User: What surface does this nanobody cover on its target, adenylyl-sulfate kinase from Halobacteria?

Target: MILWLVGLSSAGKTTVGHELYKKIKRERNDVLFLDGDHLREVWGDDIGHTEKARYENGWRYCRLGKLLDDQGIHAVCCVLSLFKEHRQWNRQNLSSYFEVYLEVPMETLKRRDAKDLYARAERGEIENVVGVDIPFETPEDPDLVLENDDPPTDPDVLADRILDALPDDSPFP

Starting nanobody: QVQLQESGGGLVQAGGSLRLSCAASGNTDSIFTMGWYRQAPGKEREFVAAISLTGVTNYADSVKGRFTISRDNAKNTVYLQMNSLKPEDTAVYYCASPGTGYWGQGTQVTVSS

Co-folded model of the target and the binder:
Amino acid sequence: MILWLVGLSSAGKTTVGHELYKKIKRERNDVLFLDGDHLREVWGDDIGHTEKARYENGWRYCRLGKLLDDQGIHAVCCVLSLFKEHRQWNRQNLSSYFEVYLEVPMETLKRRDAKDLYARAERGEIENVVGVDIPFETPEDPDLVLENDDPPTDPDVLADRILDALPDDSPFP
Amino acid sequence: QVQLQESGGGLVQAGGSLRLSCAASGNTDSIFTMGWYRQAPGKEREFVAAISLTGVTNYADSVKGRFTISRDNAKNTVYLQMNSLKPEDTAVYYCASPGTGYWGQGTQVTVSS
């Protein structure tokens, strides 16, 4: 199964995804945890964060997911996932795909904004910020939507909600 | 290489409207999102609006409800409809594709009281 956790910067996707991975890893060894840093390490390049670079990098995640799926390896993928084409391809080409959207209002993301990312982009100081100068379209038909507004829910609780929402024939506990 | 050309700027009275256009030419295959930025005299450049290749939009809070961004992908052209203009909207308006380094030369918009 490929678990596809989608969210904007500061939504908590990596934190929730890591808790989910730890819960699965306790029961089985055939699962990977993947985020944007892992992808950069694998390719040994940094193609950047332009919209074009995100499109190309999204295909790298999709193809890696297919490779793992074909060999019976599971993954928790923490991705921004800007393009619906990538998510549609995953549904059509992966044998088991479960898409989770971590939904956080933009006002809350701006308050959490520990690196001042959204505010700097609004001031024109930086570029390539999804949700500001790169518009974000929410996933059309995720398998699960998790709200993570303030006060934030414990990542452990959100990970358990993902496990509870999986199909009855899921390979996970 | 890509060239961006703005048009439609000018002088308008407060409460009036203008429509800016930005035509992209050259190798546009790498152009996804197009946007508008503005810079008033003595101020830093600021984000105004953006539209994705598929028509998803975002606006700065200062222009929400007054400005509308749109695009015609067949013409490689992006439009900014500016309604209910205020003197604070006076600036040079730039068309750009975020993070690509492609910028227009700018078009002056002046809103008189």

Advisor: It covers an acidic patch: the target's loops from Glu125 to Glu137, plus helical Glu51, Lys52 and Glu122. Numbering runs sequentially along each chain, not by an antibody scheme. All structures and binding outcomes here are computed, with no experiment behind them.

User: Tag the A50M+T54N candidate as better, worse or a tie.

Advisor: Predicted far worse. In the binder's CDR2, Ala50 rests against the target's Asp133 and Pro135, while Thr54 grazes Glu137. The candidate has no reliable pose. Methionine may be too bulky, but the two swaps can't be separated.

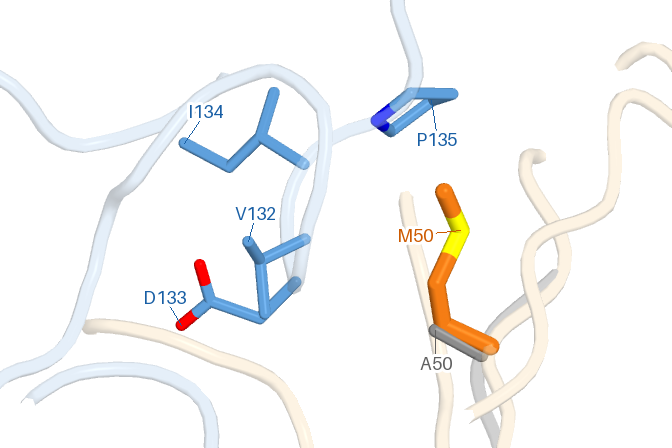
A50M beside target Asp133 and Pro135, with the old side chain gray, the new one orange and target residues blue. In every panel, a dashed line is a polar contact in that particular model; the discussion ignores those that don't recur across predictions.

User: Does A50K+G99P gain or lose affinity?

Advisor: It loses heavily in the prediction, and no convincing complex forms. Lysine may crowd Ala50's spot. In CDR3, Gly99 hydrogen-bonds through its backbone to target Glu127, and proline has no backbone NH to donate. Either swap could be responsible.

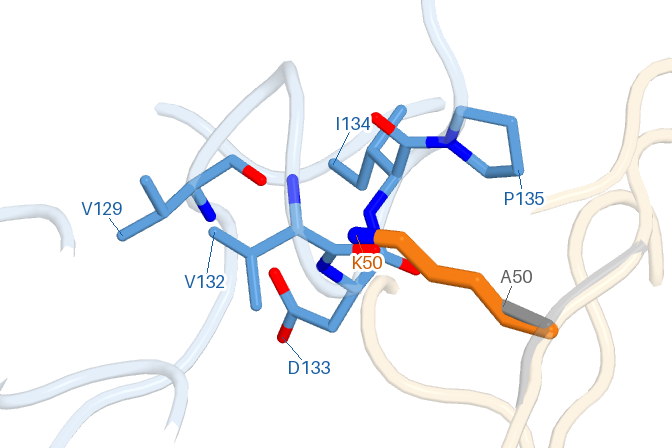
A50K laid onto the earlier pose, near target Asp133 and Pro135.

User: Estimate whether F32L+T54S improves, impairs or maintains binding.

Advisor: It likely improves, and becomes the baseline. In CDR1, Leu32 keeps Phe32's packing on target Glu51 and Lys52 but gives up Tyr55 and Phe83. Ser54 hydrogen-bonds to Glu137, which threonine only brushed. That bond may help, though neither swap earns the credit alone.

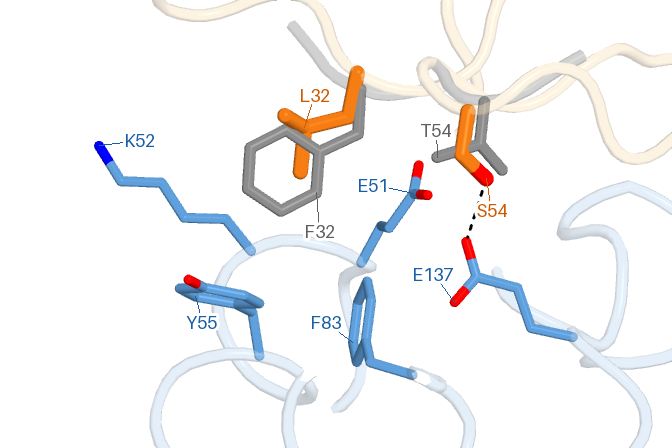
F32L+T54S with target Glu51, Lys52, Tyr55, Phe83 and Glu137.

User: Is N58R better, worse or a tie?

Advisor: Much worse, as modelled. Asn58 in CDR2 hydrogen-bonds to the backbone of target Gly131 and Val132. With arginine, no dependable pose emerges. Its charge might seem to suit an acidic patch, but it is probably too long to reproduce those bonds.

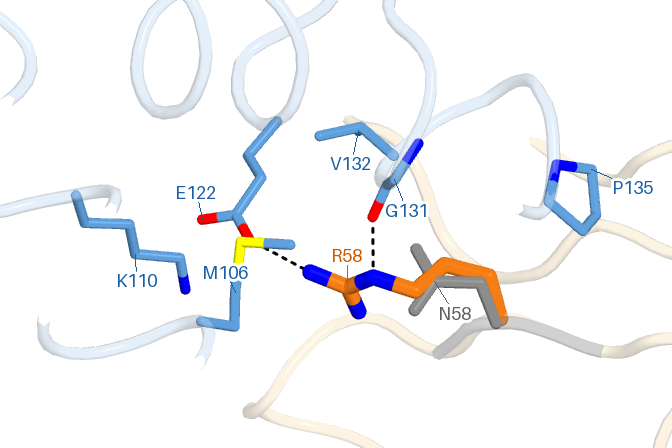
N58R near target Gly131, Val132 and Pro135.

User: Is affinity gained or lost with S54G+P98D?

Advisor: A loss is predicted. Gly54 still bonds to target Glu137, now through its backbone. In CDR3, Pro98 packs on Asp133, whereas Asp98 makes a backbone bond with Glu51 and brings like charges together there.

The wider interface shifts too. Binder Arg45 gains a salt bridge to Glu127, Tyr37 meets Asp133, and Leu32 trades Lys52 for Phe83, while Phe47 loses its hold on Glu122. Repulsion may contribute, but Gly54 could also matter.

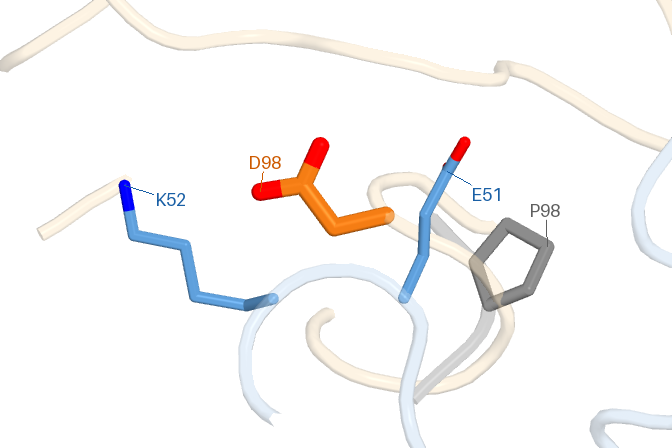
P98D near target Glu51 and Lys52, with the old binder laid onto the new pose.

User: Would N58D improve, impair or maintain binding?

Advisor: It likely impairs it severely. Asp58 lies against target Val132 and Pro135, but Asn58's bonds to the backbone disappear. Aspartate is about the same size yet lacks the amide NH2, which suggests this spot needs a compact hydrogen-bond donor.

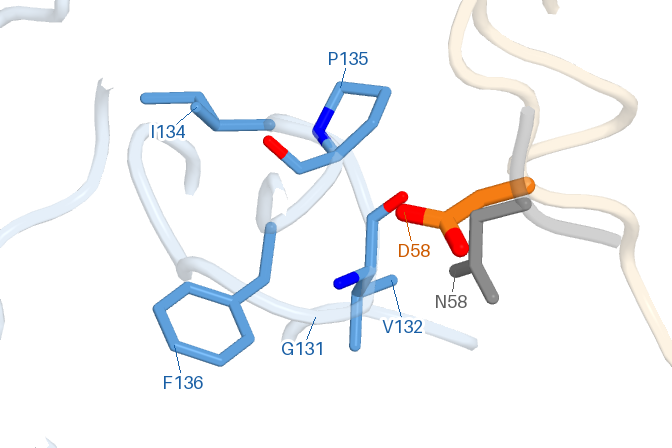
N58D beside target Gly131, Val132 and Pro135.

User: How would you tag T33L?

Advisor: Far worse by prediction, with no credible pose. Thr33 in CDR1 bonds to target Glu51 through both backbone and side chain, and touches Pro135. Leucine removes the hydroxyl and adds bulk, probably undoing a polar anchor.

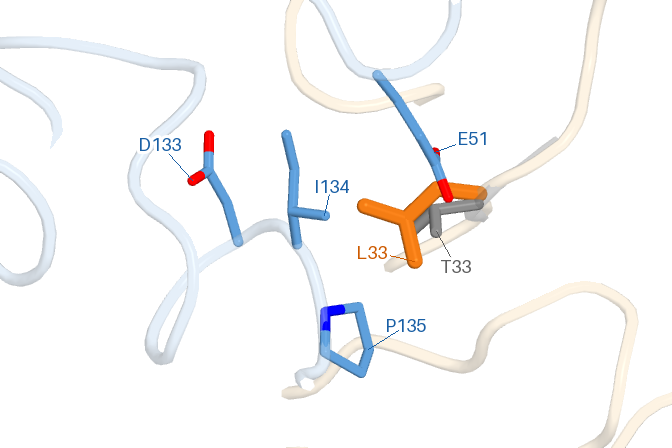
T33L laid onto the earlier pose, near target Glu51 and Pro135.

User: Does S54L gain or lose affinity?

Advisor: It is expected to lose a great deal. Ser54's hydrogen bond to target Glu137 goes, and Leu54 finds no lasting contact. A large, greasy side chain seems a poor neighbour for that carboxylate.

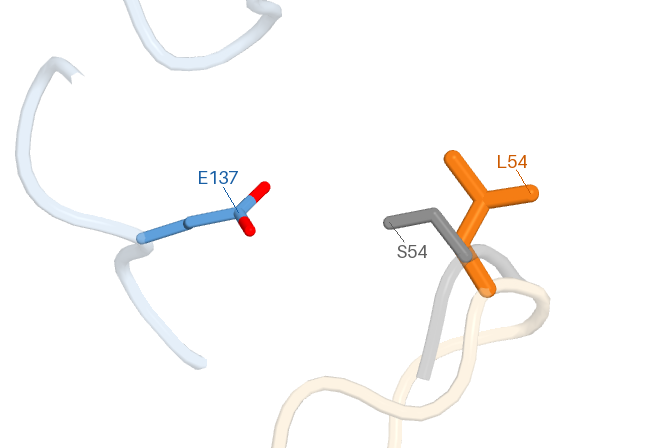
S54L beside target Glu137.

User: What is your estimate for P98I?

Advisor: It likely improves binding, so Ile98 joins the baseline. Like proline, it packs on target Asp133, while binder Thr33 and Ser52 lose touch with Pro135. These contacts don't explain the gain; a better nonpolar fit or a freer backbone is possible.

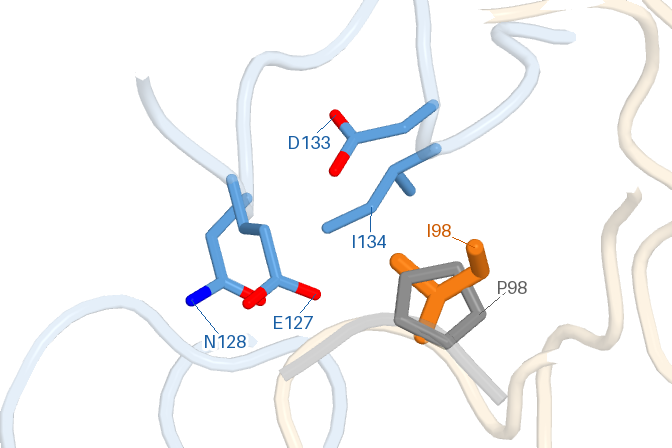
P98I among target Glu127, Asn128, Asp133 and Ile134.

User: Better, worse or a tie for I98E?

Advisor: Predicted much worse. Ile98's packing on target Asp133 gives way to a model with no trustworthy pose. Glutamate would bring negative charge near Asp133 and Glu127, so repulsion is plausible, and fits the earlier Asp98 candidate.

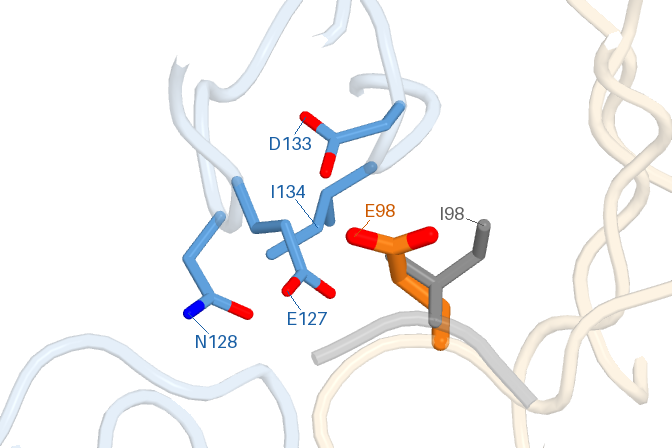
I98E among target Glu127, Asn128, Asp133 and Ile134.

User: Does affinity rise or fall with L32Y?

Advisor: It falls in the prediction. Tyr32 packs on target Glu51 and Lys52, as leucine does. Elsewhere, binder Glu44 gains a salt bridge to Arg123, and Asp61 no longer sits close to the like-charged Glu122. Both look helpful, so the contacts leave this loss unexplained.

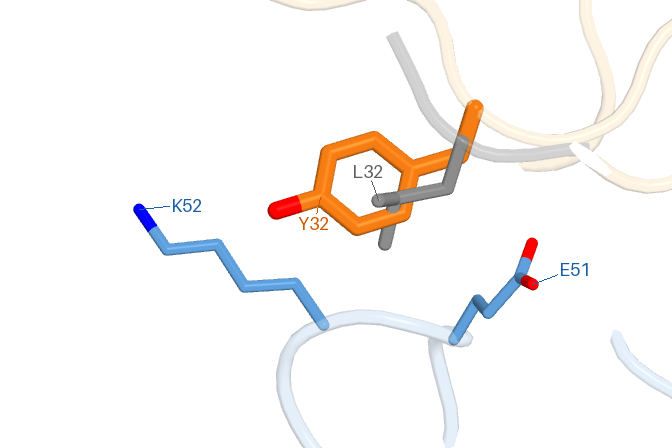
L32Y against target Glu51 and Lys52.

User: Estimate the effect of V56G+I98P.

Advisor: It likely impairs binding greatly. Val56 in CDR2 covers target Pro135 and Glu137, whereas glycine only skims Pro135. Pro98 still meets Asp133, and binder Ser52 regains Pro135. The candidate undoes an earlier gain, and losing valine's packing probably adds to the cost.

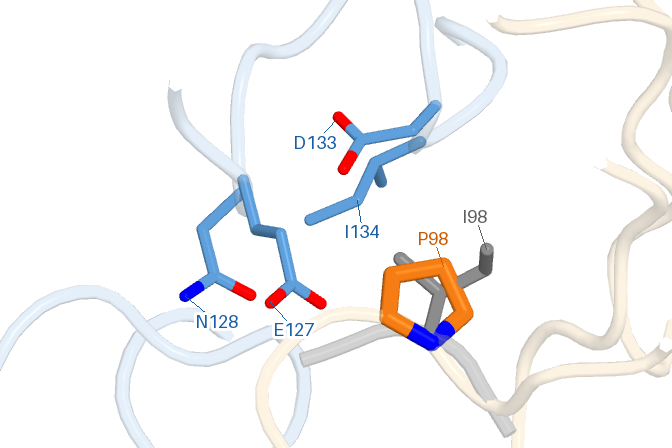
I98P among target Glu127, Asn128, Asp133 and Ile134.

User: Which tag fits A50D?

Advisor: Far worse, as computed, with no settled pose. Alanine's methyl sits against target Asp133 and Pro135, and aspartate would press a carboxylate into that space. With the methionine and lysine candidates, this suggests little room here, though only aspartate is tried alone.

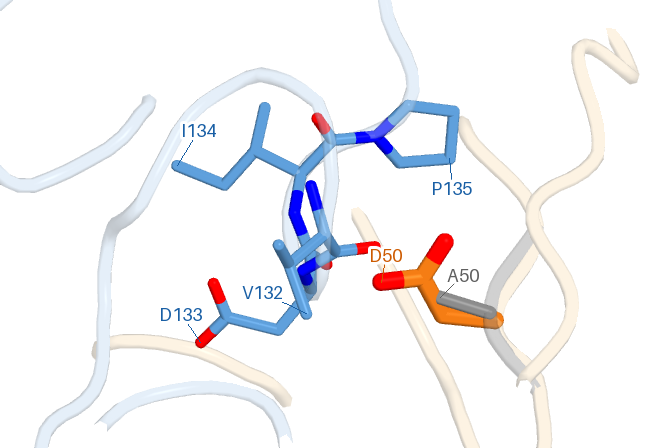
A50D laid onto the earlier pose, near target Asp133 and Pro135.

User: Does L32F+V56G gain or lose affinity?

Advisor: A large loss is predicted, and the binder can't be placed reliably. Leu32 meets target Glu51 and Lys52, and Val56 meets Pro135 and Glu137. Phe32 is compatible with the starting pose, so suspicion falls on Gly56, but neither candidate containing it isolates it.

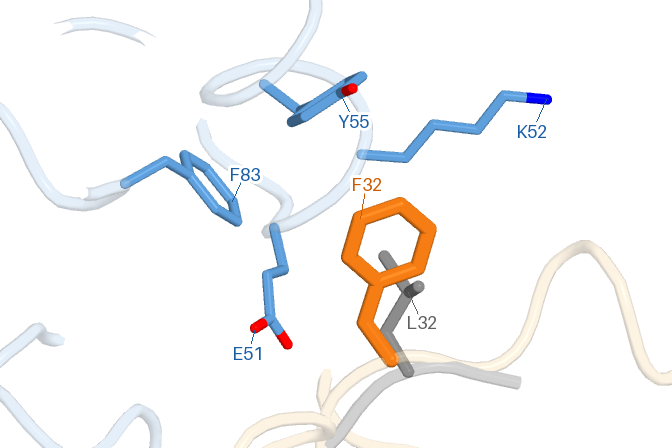
L32F near target Glu51, Lys52, Tyr55 and Phe83.

User: Does S52N improve, impair or maintain binding?

Advisor: It likely improves it, and is carried forward. Ser52 in CDR2 hardly reaches target Glu51 and Pro135. Asn52 packs on Pro135 and hydrogen-bonds to Glu137, and binder Thr33 recovers its Pro135 contact. The longer amide apparently spans a gap that serine leaves open.

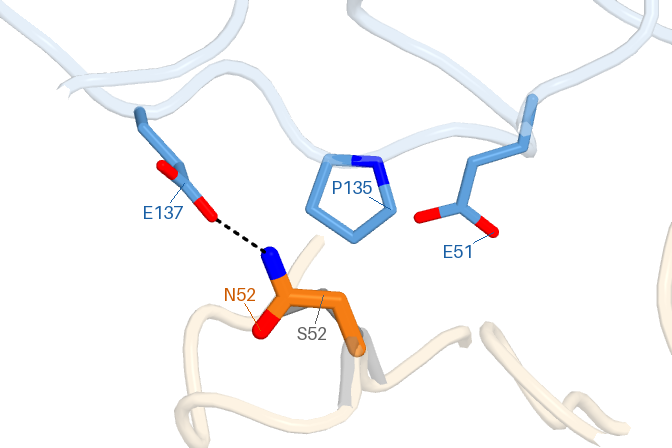
S52N near target Glu51, Pro135 and Glu137.

User: Which design is best overall?

Advisor: The one carrying F32L+S52N+T54S+P98I, predicted to be far better than the start, with a confidently modelled interface.

Its sequence: QVQLQESGGGLVQAGGSLRLSCAASGNTDSILTMGWYRQAPGKEREFVAAINLSGVTNYADSVKGRFTISRDNAKNTVYLQMNSLKPEDTAVYYCASIGTGYWGQGTQVTVSS

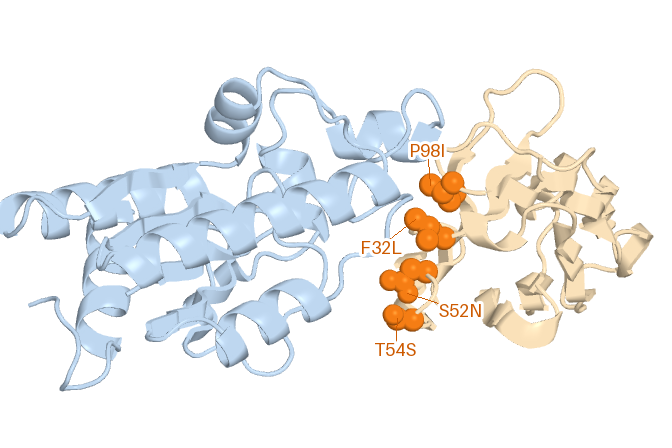
The final complex, with the target pale blue, the binder pale orange and the changed side chains as orange spheres.

User: What does this target want from a binder?

Advisor: The predictions favor compact hydrogen-bond donors: binder Thr33 for target Glu51, Asn58 for the Gly131 and Val132 backbone, and Asn52 for Glu137. Gly99 adds a backbone bond to Glu127. Position 54 does best with serine, although it is not among the final design's contacts.

Around these bonds, they favor modest nonpolar side chains: Ala50 against Asp133 and Pro135, Val56 on Pro135, Ile98 on Asp133, and Leu32 on Glu51 and Lys52. Framework Phe47 also packs on Glu122, Val132 and Asp133, though no swap tests it.

They disfavor acids at binder positions 50, 58 and 98, leucine at 33 or 54, tyrosine at 32, and probably bulk at 50 or glycine at 56. Positive charge is no shortcut on this acidic surface, since the Arg58 and Lys50 candidates both fare poorly.